# A helical minibinder against a Bacillaceae core-binding domain protein

The starting design was a 68-residue minibinder that laid its first two helices across a largely helical surface of its target, a core-binding (CB) domain-containing protein from Bacillaceae. All structures and binding outcomes described here came from computation, not experiment.

Target sequence: MNFHHAIDEFLLYLQVEKNYAANTLTGYAYDLKSLEQFLLAHNRPLDVSQLQTSTIRRFIQDQVLQHKISPKTVHRRISCLHSFSNFCLHEKLIETVYIHPSTLIINAFII

Starting binder sequence: QLSLEQEAKAVLRFAELAGPKYPDGPKATEAYWAHDDLVQEELGPEFNPDDPEDMARWEALLAEFRAQ

Backbone model:
Amino acid sequence: MNFHHAIDEFLLYLQVEKNYAANTLTGYAYDLKSLEQFLLAHNRPLDVSQLQTSTIRRFIQDQVLQHKISPKTVHRRISCLHSFSNFCLHEKLIETVYIHPSTLIINAFII
Amino acid sequence: QLSLEQEAKAVLRFAELAGPKYPDGPKATEAYWAHDDLVQEELGPEFNPDDPEDMARWEALLAEFRAQ
């Protein structure tokens, strides 16, 4: 699925189904826009298939070292990407989640 | 492999300790990768940023790297 379309669906889901506050939705929109710009700058496809650990590690390095974003912003972007990856999995836009939180045991045992 | 949170811890610490020497973004990225190669070579693939002893060794390698 096109990355821009997946972002729009995710933000709409959070707004309508989860009643997220406007400030949170705005922050997540900036976080996902930043990833989109990274993919474009590195000639990567704008596709949800890019939600892979190796790609997102390079994105985090770029944000810290090149764009000099604050630690708080880095952590918010990571939280956003976990939420977005889970959305893409539940909507069957991706077949598996490659970016996992440090405590992934819960997902393995819920099945 | 490192979680995204573990990657953030390492790169933020690198920026804190080595940032004054590498104010140029592309140079900082190049230095980070060079230091990471030393970490993998000296500490091995099981380096854990959540382990204080591993982080102390990581920082010691960075101090030597910066001295060059």

On binder helix 1, Leu4 nestled among target Ile56, Ile60, Ile78, His82 and Ile99, while Glu5 and Glu7 made polar contacts nearby. Binder Val11, Leu12 and Phe14 together covered target Gln61, Val64, Leu65 and Pro71. From helix 2, Ala28 and Tyr32 also met target Leu65, Thr29 hydrogen-bonded to target Gln66, and Trp33 rested against target Arg58.

Each mutant was compared with the parent sequence, meaning the best design up to that point. All mutations were in the binder.

## Val11Tyr

Val11Tyr was predicted to impair binding. Valine had fitted against target Gln61, Val64 and Leu65, whereas tyrosine met Arg57, Ile60, Gln61 and Ile78, with the binder sitting differently. The ring was probably too large for the original arrangement.

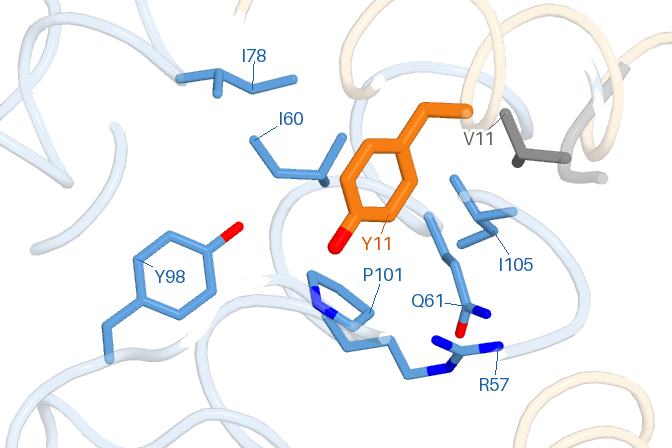
Val11Tyr, with the old binder laid onto the new pose, showing the old side chain in gray, the new one in orange and target residues including Arg57, Ile60, Gln61 and Ile78 in blue. Dashes in these pictures mark polar contacts in a single prediction; the discussion ignores those that don't recur across predictions.

## Glu7Asp

The conservative mutation Glu7Asp was predicted to be deleterious. Aspartate preserved the salt bridge to target Arg57 but lost the hydrogen bond to Gln61, and binder Ala28 parted from target Leu65. The extra methylene of glutamate seemed necessary to reach both polar partners.

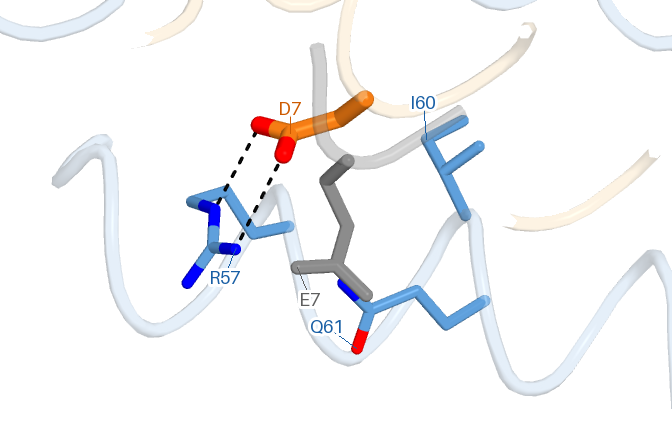
Glu7Asp beside target Arg57, Ile60 and Gln61.

## Tyr32Ser

Tyr32Ser was predicted to destabilize the complex severely. The tyrosine on helix 2 had lain against target Gln61 and Leu65, a surface that serine is presumably too small to cover. The mutant could not be placed reliably, so its contacts were unknown.

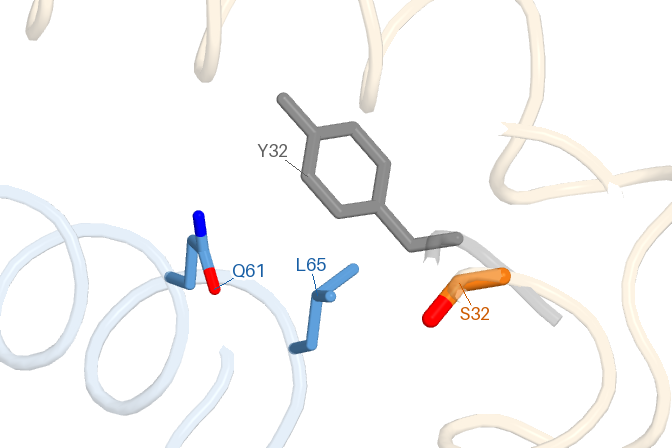
Tyr32Ser laid onto the parent pose, with target Gln61 and Leu65.

## Trp33Gln

A large loss of binding was predicted for Trp33Gln. Tryptophan had combined packing against target Arg58 with a hydrogen bond to Gln61. Glutamine can also donate a hydrogen bond but lacks the broad indole face, which may explain why no dependable binding mode emerged.

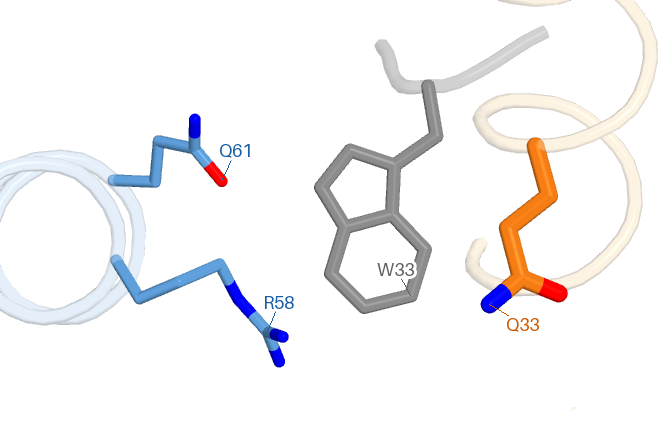
Trp33Gln superimposed on the parent pose, near target Arg58 and Gln61.

## Ala28Phe

Ala28Phe was predicted to be strongly deleterious. The alanine methyl group had sat directly against target Leu65, and with phenylalanine the binder's position became uncertain. Although leucine is a natural hydrophobic partner, there was probably no room for a ring.

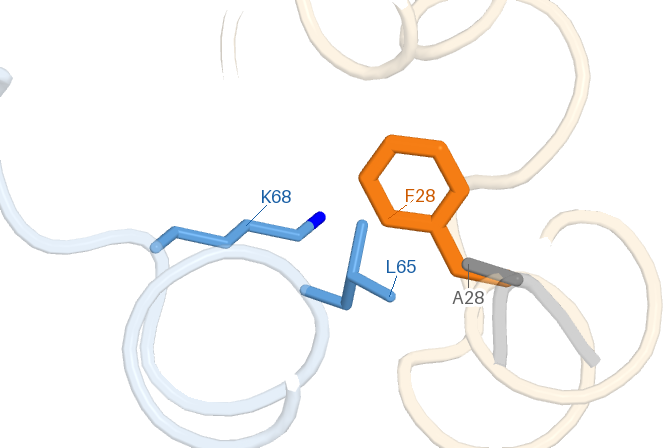
Ala28Phe with target Leu65 and Lys68.

## Leu12Phe

Leu12Phe was predicted to destabilize the complex. Phenylalanine retained the leucine's contacts with target Val64 and Pro71 and extended to Ser70 and Val74. The wider contact did not account for the loss, though a flat ring may fit here less well than a branched chain.

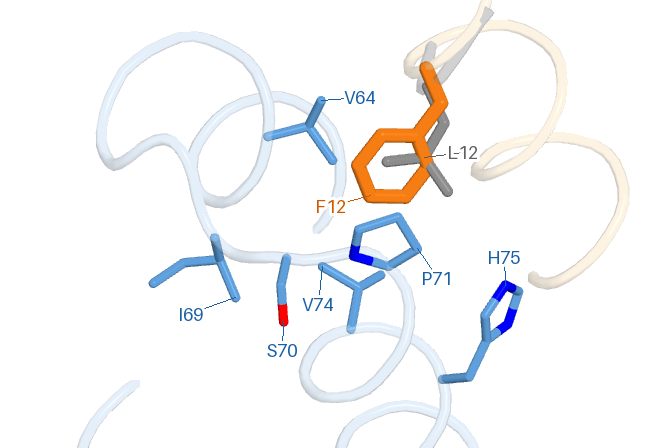
Leu12Phe among target Val64, Ser70, Pro71 and Val74.

## Ala28Tyr

Ala28Tyr was predicted to impair binding greatly. No trustworthy arrangement replaced the close fit of alanine against target Leu65. Since phenylalanine had behaved alike, bulk was a likelier cause than the hydroxyl group.

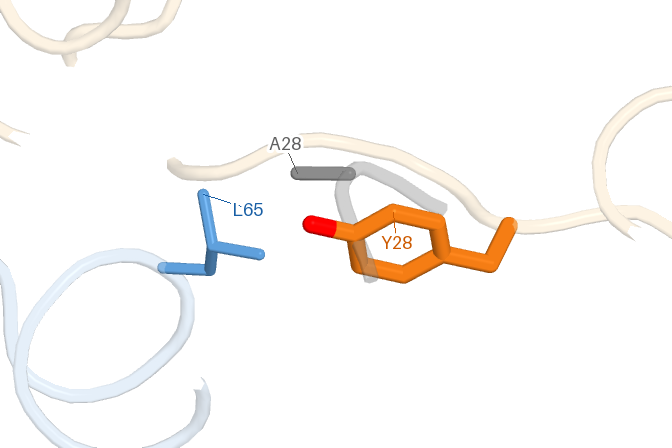
Ala28Tyr laid onto the parent pose, next to target Leu65.

## Leu4Val

Shortening a helix 1 side chain through Leu4Val was predicted to be highly deleterious. Leucine had reached into the target's cluster of Ile56, Ile60, Ile78 and Ile99, while the mutant had no well-defined placement. Hydrophobicity alone appeared insufficient without the length and shape of leucine.

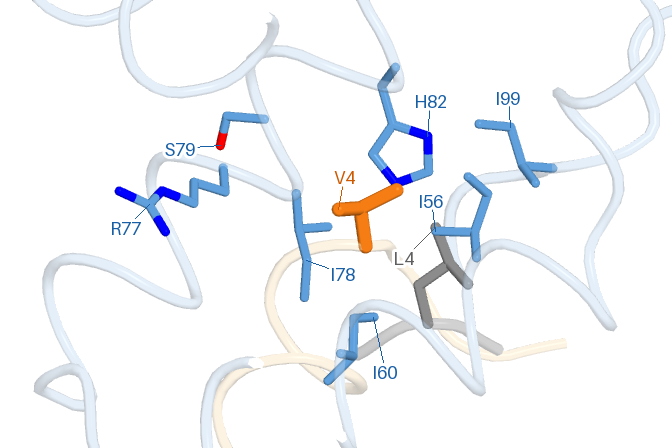
Leu4Val superimposed on the parent pose, amid target Ile56, Ile60, Ile78, His82 and Ile99.

## Pro26Ser

Pro26Ser was predicted to be neutral. Both proline and serine only grazed target Gln66, and the hydrogen bond from binder Thr29 to that residue disappeared at no evident net cost. The mutation was not retained.

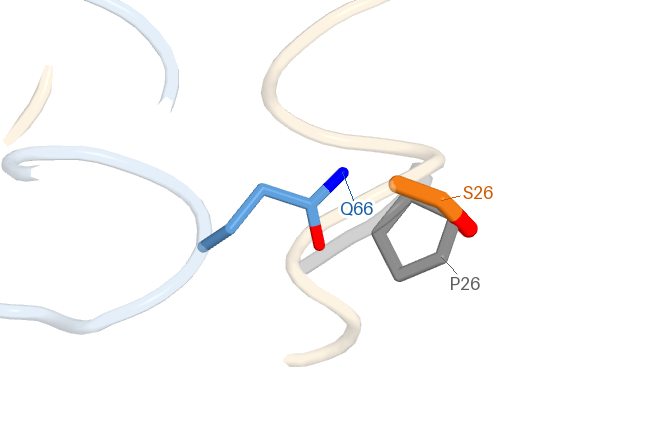
Pro26Ser near target Gln66.

## Leu12Tyr

For Leu12Tyr, the prediction was a much less stable complex. Tyrosine still touched target Val64 and Pro71, added Val74, and hydrogen-bonded to the backbone of Ile69 and Ser70, while binder Thr29 lost its bond to target Gln66. As with phenylalanine, the ring may have fitted poorly, and the new bonds may not have repaid the cost of stripping water from the hydroxyl.

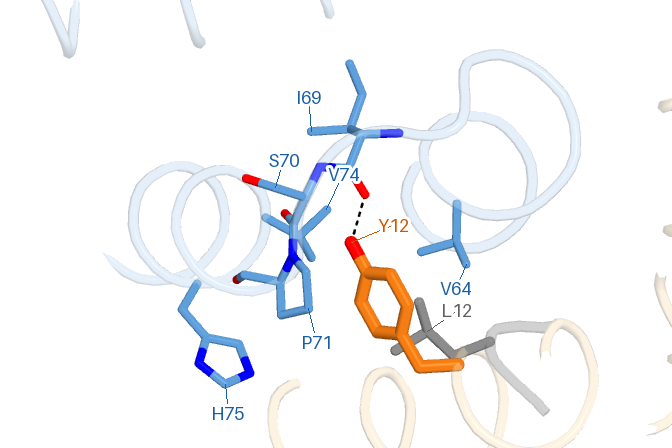
Leu12Tyr with target Val64, Ile69, Ser70, Pro71 and Val74.

## Glu5Ser

Glu5Ser was predicted to impair binding severely. Glutamate had leaned on target Ile78 and hydrogen-bonded to His82, whereas serine merely brushed Ile78. Binder Leu4, Ala28 and Thr29 also lost their respective contacts with target Ile60, Leu65 and Gln66, suggesting that the glutamate helped seat both helices.

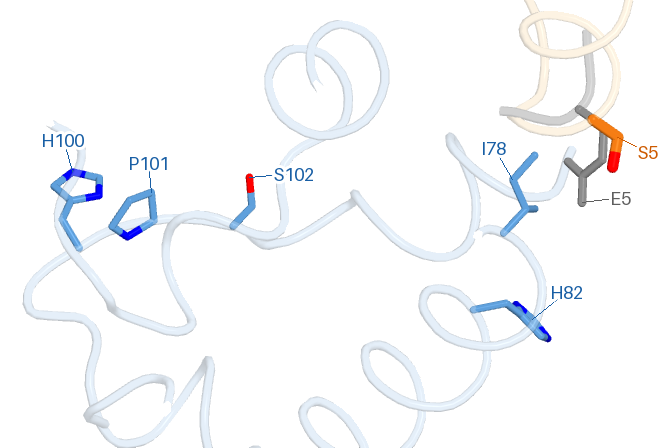
Glu5Ser near target Ile78, His82 and His100.

## Gly25Val

Gly25Val was predicted to be strongly destabilizing. The glycine, early in helix 2, had made only glancing contact with target Leu65 and Gln66, yet the mutant could not be positioned with confidence. Valine may have obstructed a close approach or strained the local backbone.

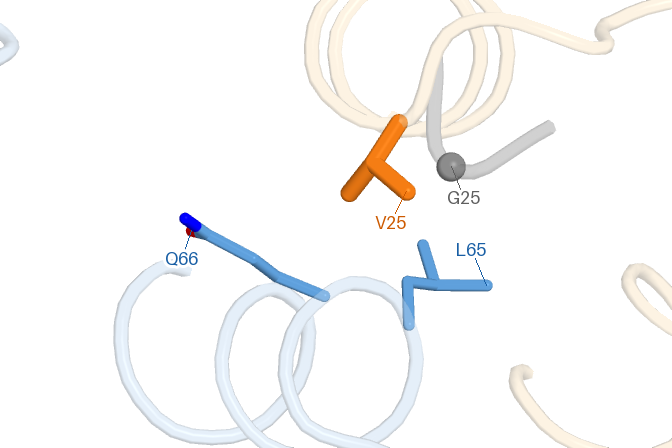
Gly25Val beside target Leu65 and Gln66.

## Leu4Lys

Binding was predicted to suffer greatly from Leu4Lys. The leucine had been surrounded by target isoleucines, and no reliable complex was obtained with lysine. An unbranched chain ending in a charge was probably a poor match for that nonpolar cluster.

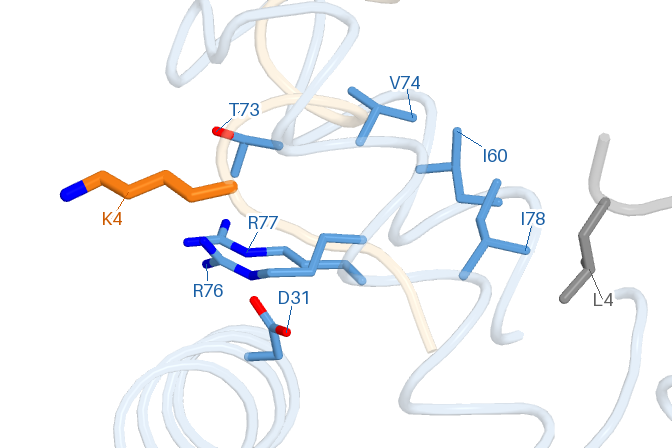
Leu4Lys laid onto the parent pose, with target Ile60, Val74, Arg77 and Ile78.

## Tyr32Glu

Tyr32Glu was predicted to be highly deleterious. Removing the ring from target Gln61 and Leu65 again left the binding mode unresolved. Neither serine nor the longer, charged glutamate could stand in for tyrosine, which pointed to a need for its broad packing surface.

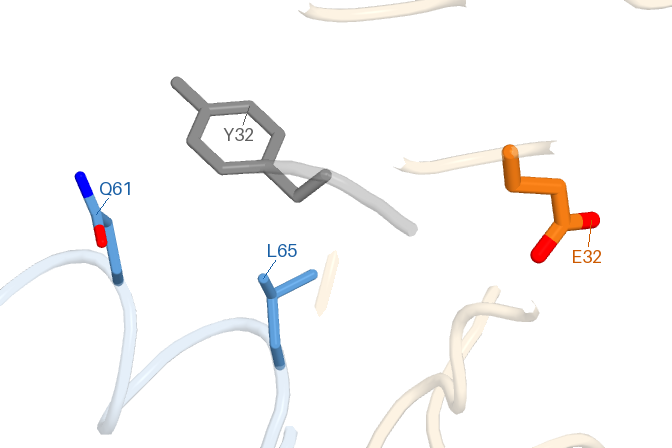
Tyr32Glu superimposed on the parent pose, against target Gln61 and Leu65.

## Arg66Leu

Arg66Leu was predicted to be beneficial. Neither residue at this position on binder helix 3 made persistent contact with the target, so the interface offered no explanation, although an effect on the binder's own fold was possible. This mutant replaced the starting design as the parent sequence.

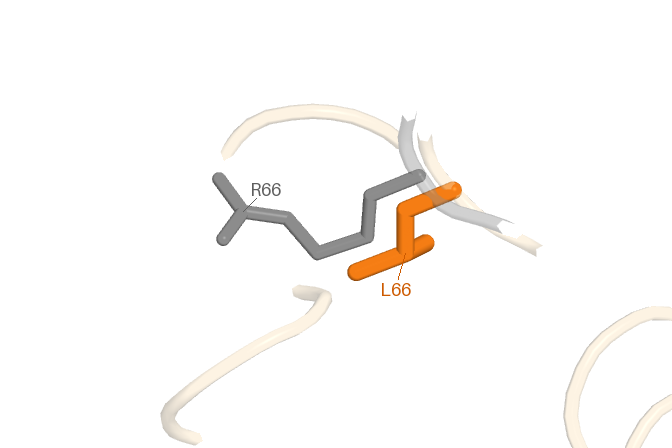
Arg66Leu, with no target residue close enough to be drawn.

## Pro26Gln

Pro26Gln was predicted to improve binding. Where proline had scarcely reached target Gln66, glutamine hydrogen-bonded to it through both backbone and side chain. Serine had been neutral here, albeit in the earlier parent, so the gain probably owed more to glutamine's reach than to the removal of proline. The mutation joined Arg66Leu in the parent sequence.

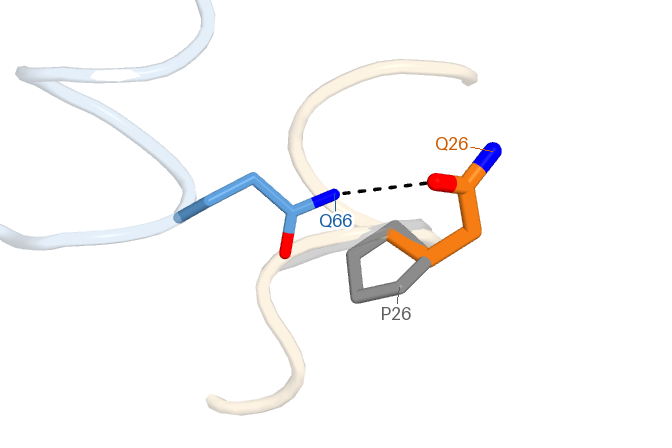
Pro26Gln near target Gln66.

## Leu4Ser

Leu4Ser was predicted to destabilize the complex greatly. Leucine in the parent touched target Ile56, Ile60, Ile78 and Ile99, of which serine kept only Ile78, and binder Glu5 lost its hydrogen bond to target His82. A small polar group apparently left the hydrophobic site unfilled.

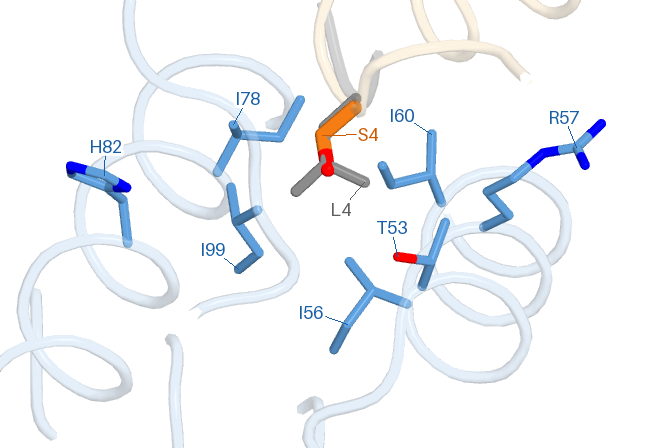
Leu4Ser amid target Ile56, Ile60, Ile78, His82 and Ile99.

## Val11Met

A severe impairment of binding was predicted for Val11Met. Methionine kept target Gln61 but exchanged Val64 and Leu65 for Ile60. Binder Leu4 and Ala28 came away from target Ile99 and Leu65, respectively, and binder Glu7 lost its hydrogen bond to target Gln61. Like tyrosine, the longer side chain seemed to disturb the fit well beyond its own position.

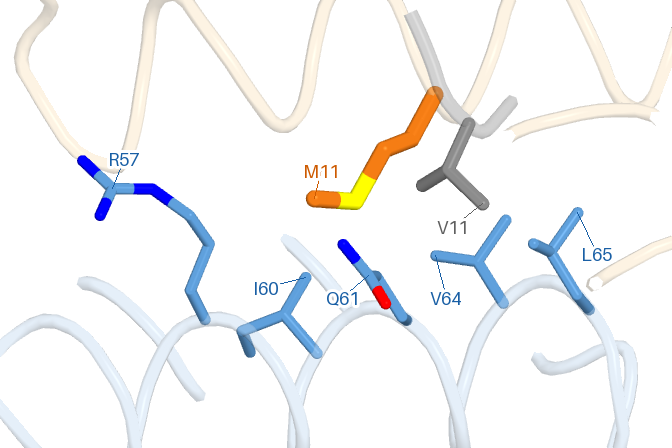
Val11Met with target Ile60, Gln61, Val64 and Leu65.

## The final design: Pro26Gln with Arg66Leu

The best design carried Arg66Leu and Pro26Gln and was predicted to bind far better than the starting design.

Final binder sequence: QLSLEQEAKAVLRFAELAGPKYPDGQKATEAYWAHDDLVQEELGPEFNPDDPEDMARWEALLAEFLAQ

Its confidently modelled interface preserved the original core. Binder Gln26, in place of Thr29, now engaged target Gln66, and the backbone of binder Pro23 hydrogen-bonded to target Lys68.

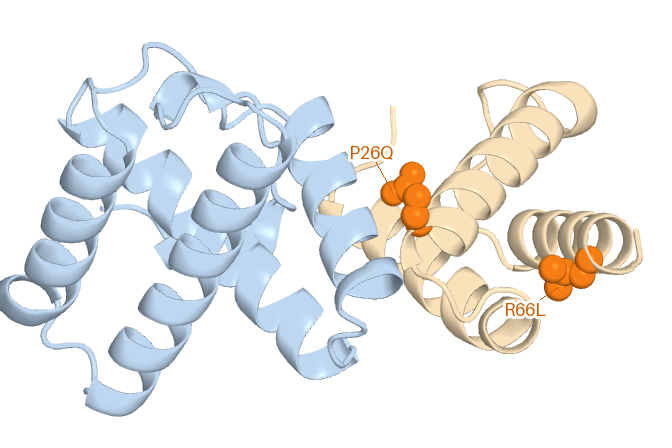
The whole final complex, with the target in pale blue, the binder in pale orange and the side chains introduced by Pro26Gln and Arg66Leu as orange spheres.

## What this target wants from a binder

On helix 1, the predictions favored aliphatic side chains of the proper size: leucine at position 4 in the target's isoleucine cluster, compact valine at 11 against target Val64 and Leu65, and leucine at 12 beside target Pro71. They also favored glutamates at 5 and 7, long enough for the first to reach target His82 and the second to span Arg57 and Gln61.

On helix 2, they favored small residues at 25 and 28 near target Leu65, aromatic rings at 32 and 33 over target Arg58, Gln61 and Leu65, and glutamine at 26 to hydrogen-bond with target Gln66. Away from the interface, leucine was preferred to arginine at binder position 66 for reasons that remained unclear.

The changes to avoid, by these predictions, were shortening or charging Leu4, trimming the glutamates, removing the rings at 32 and 33, and adding bulk at 11, 12, 25 or 28, even where a larger residue touched more of the target.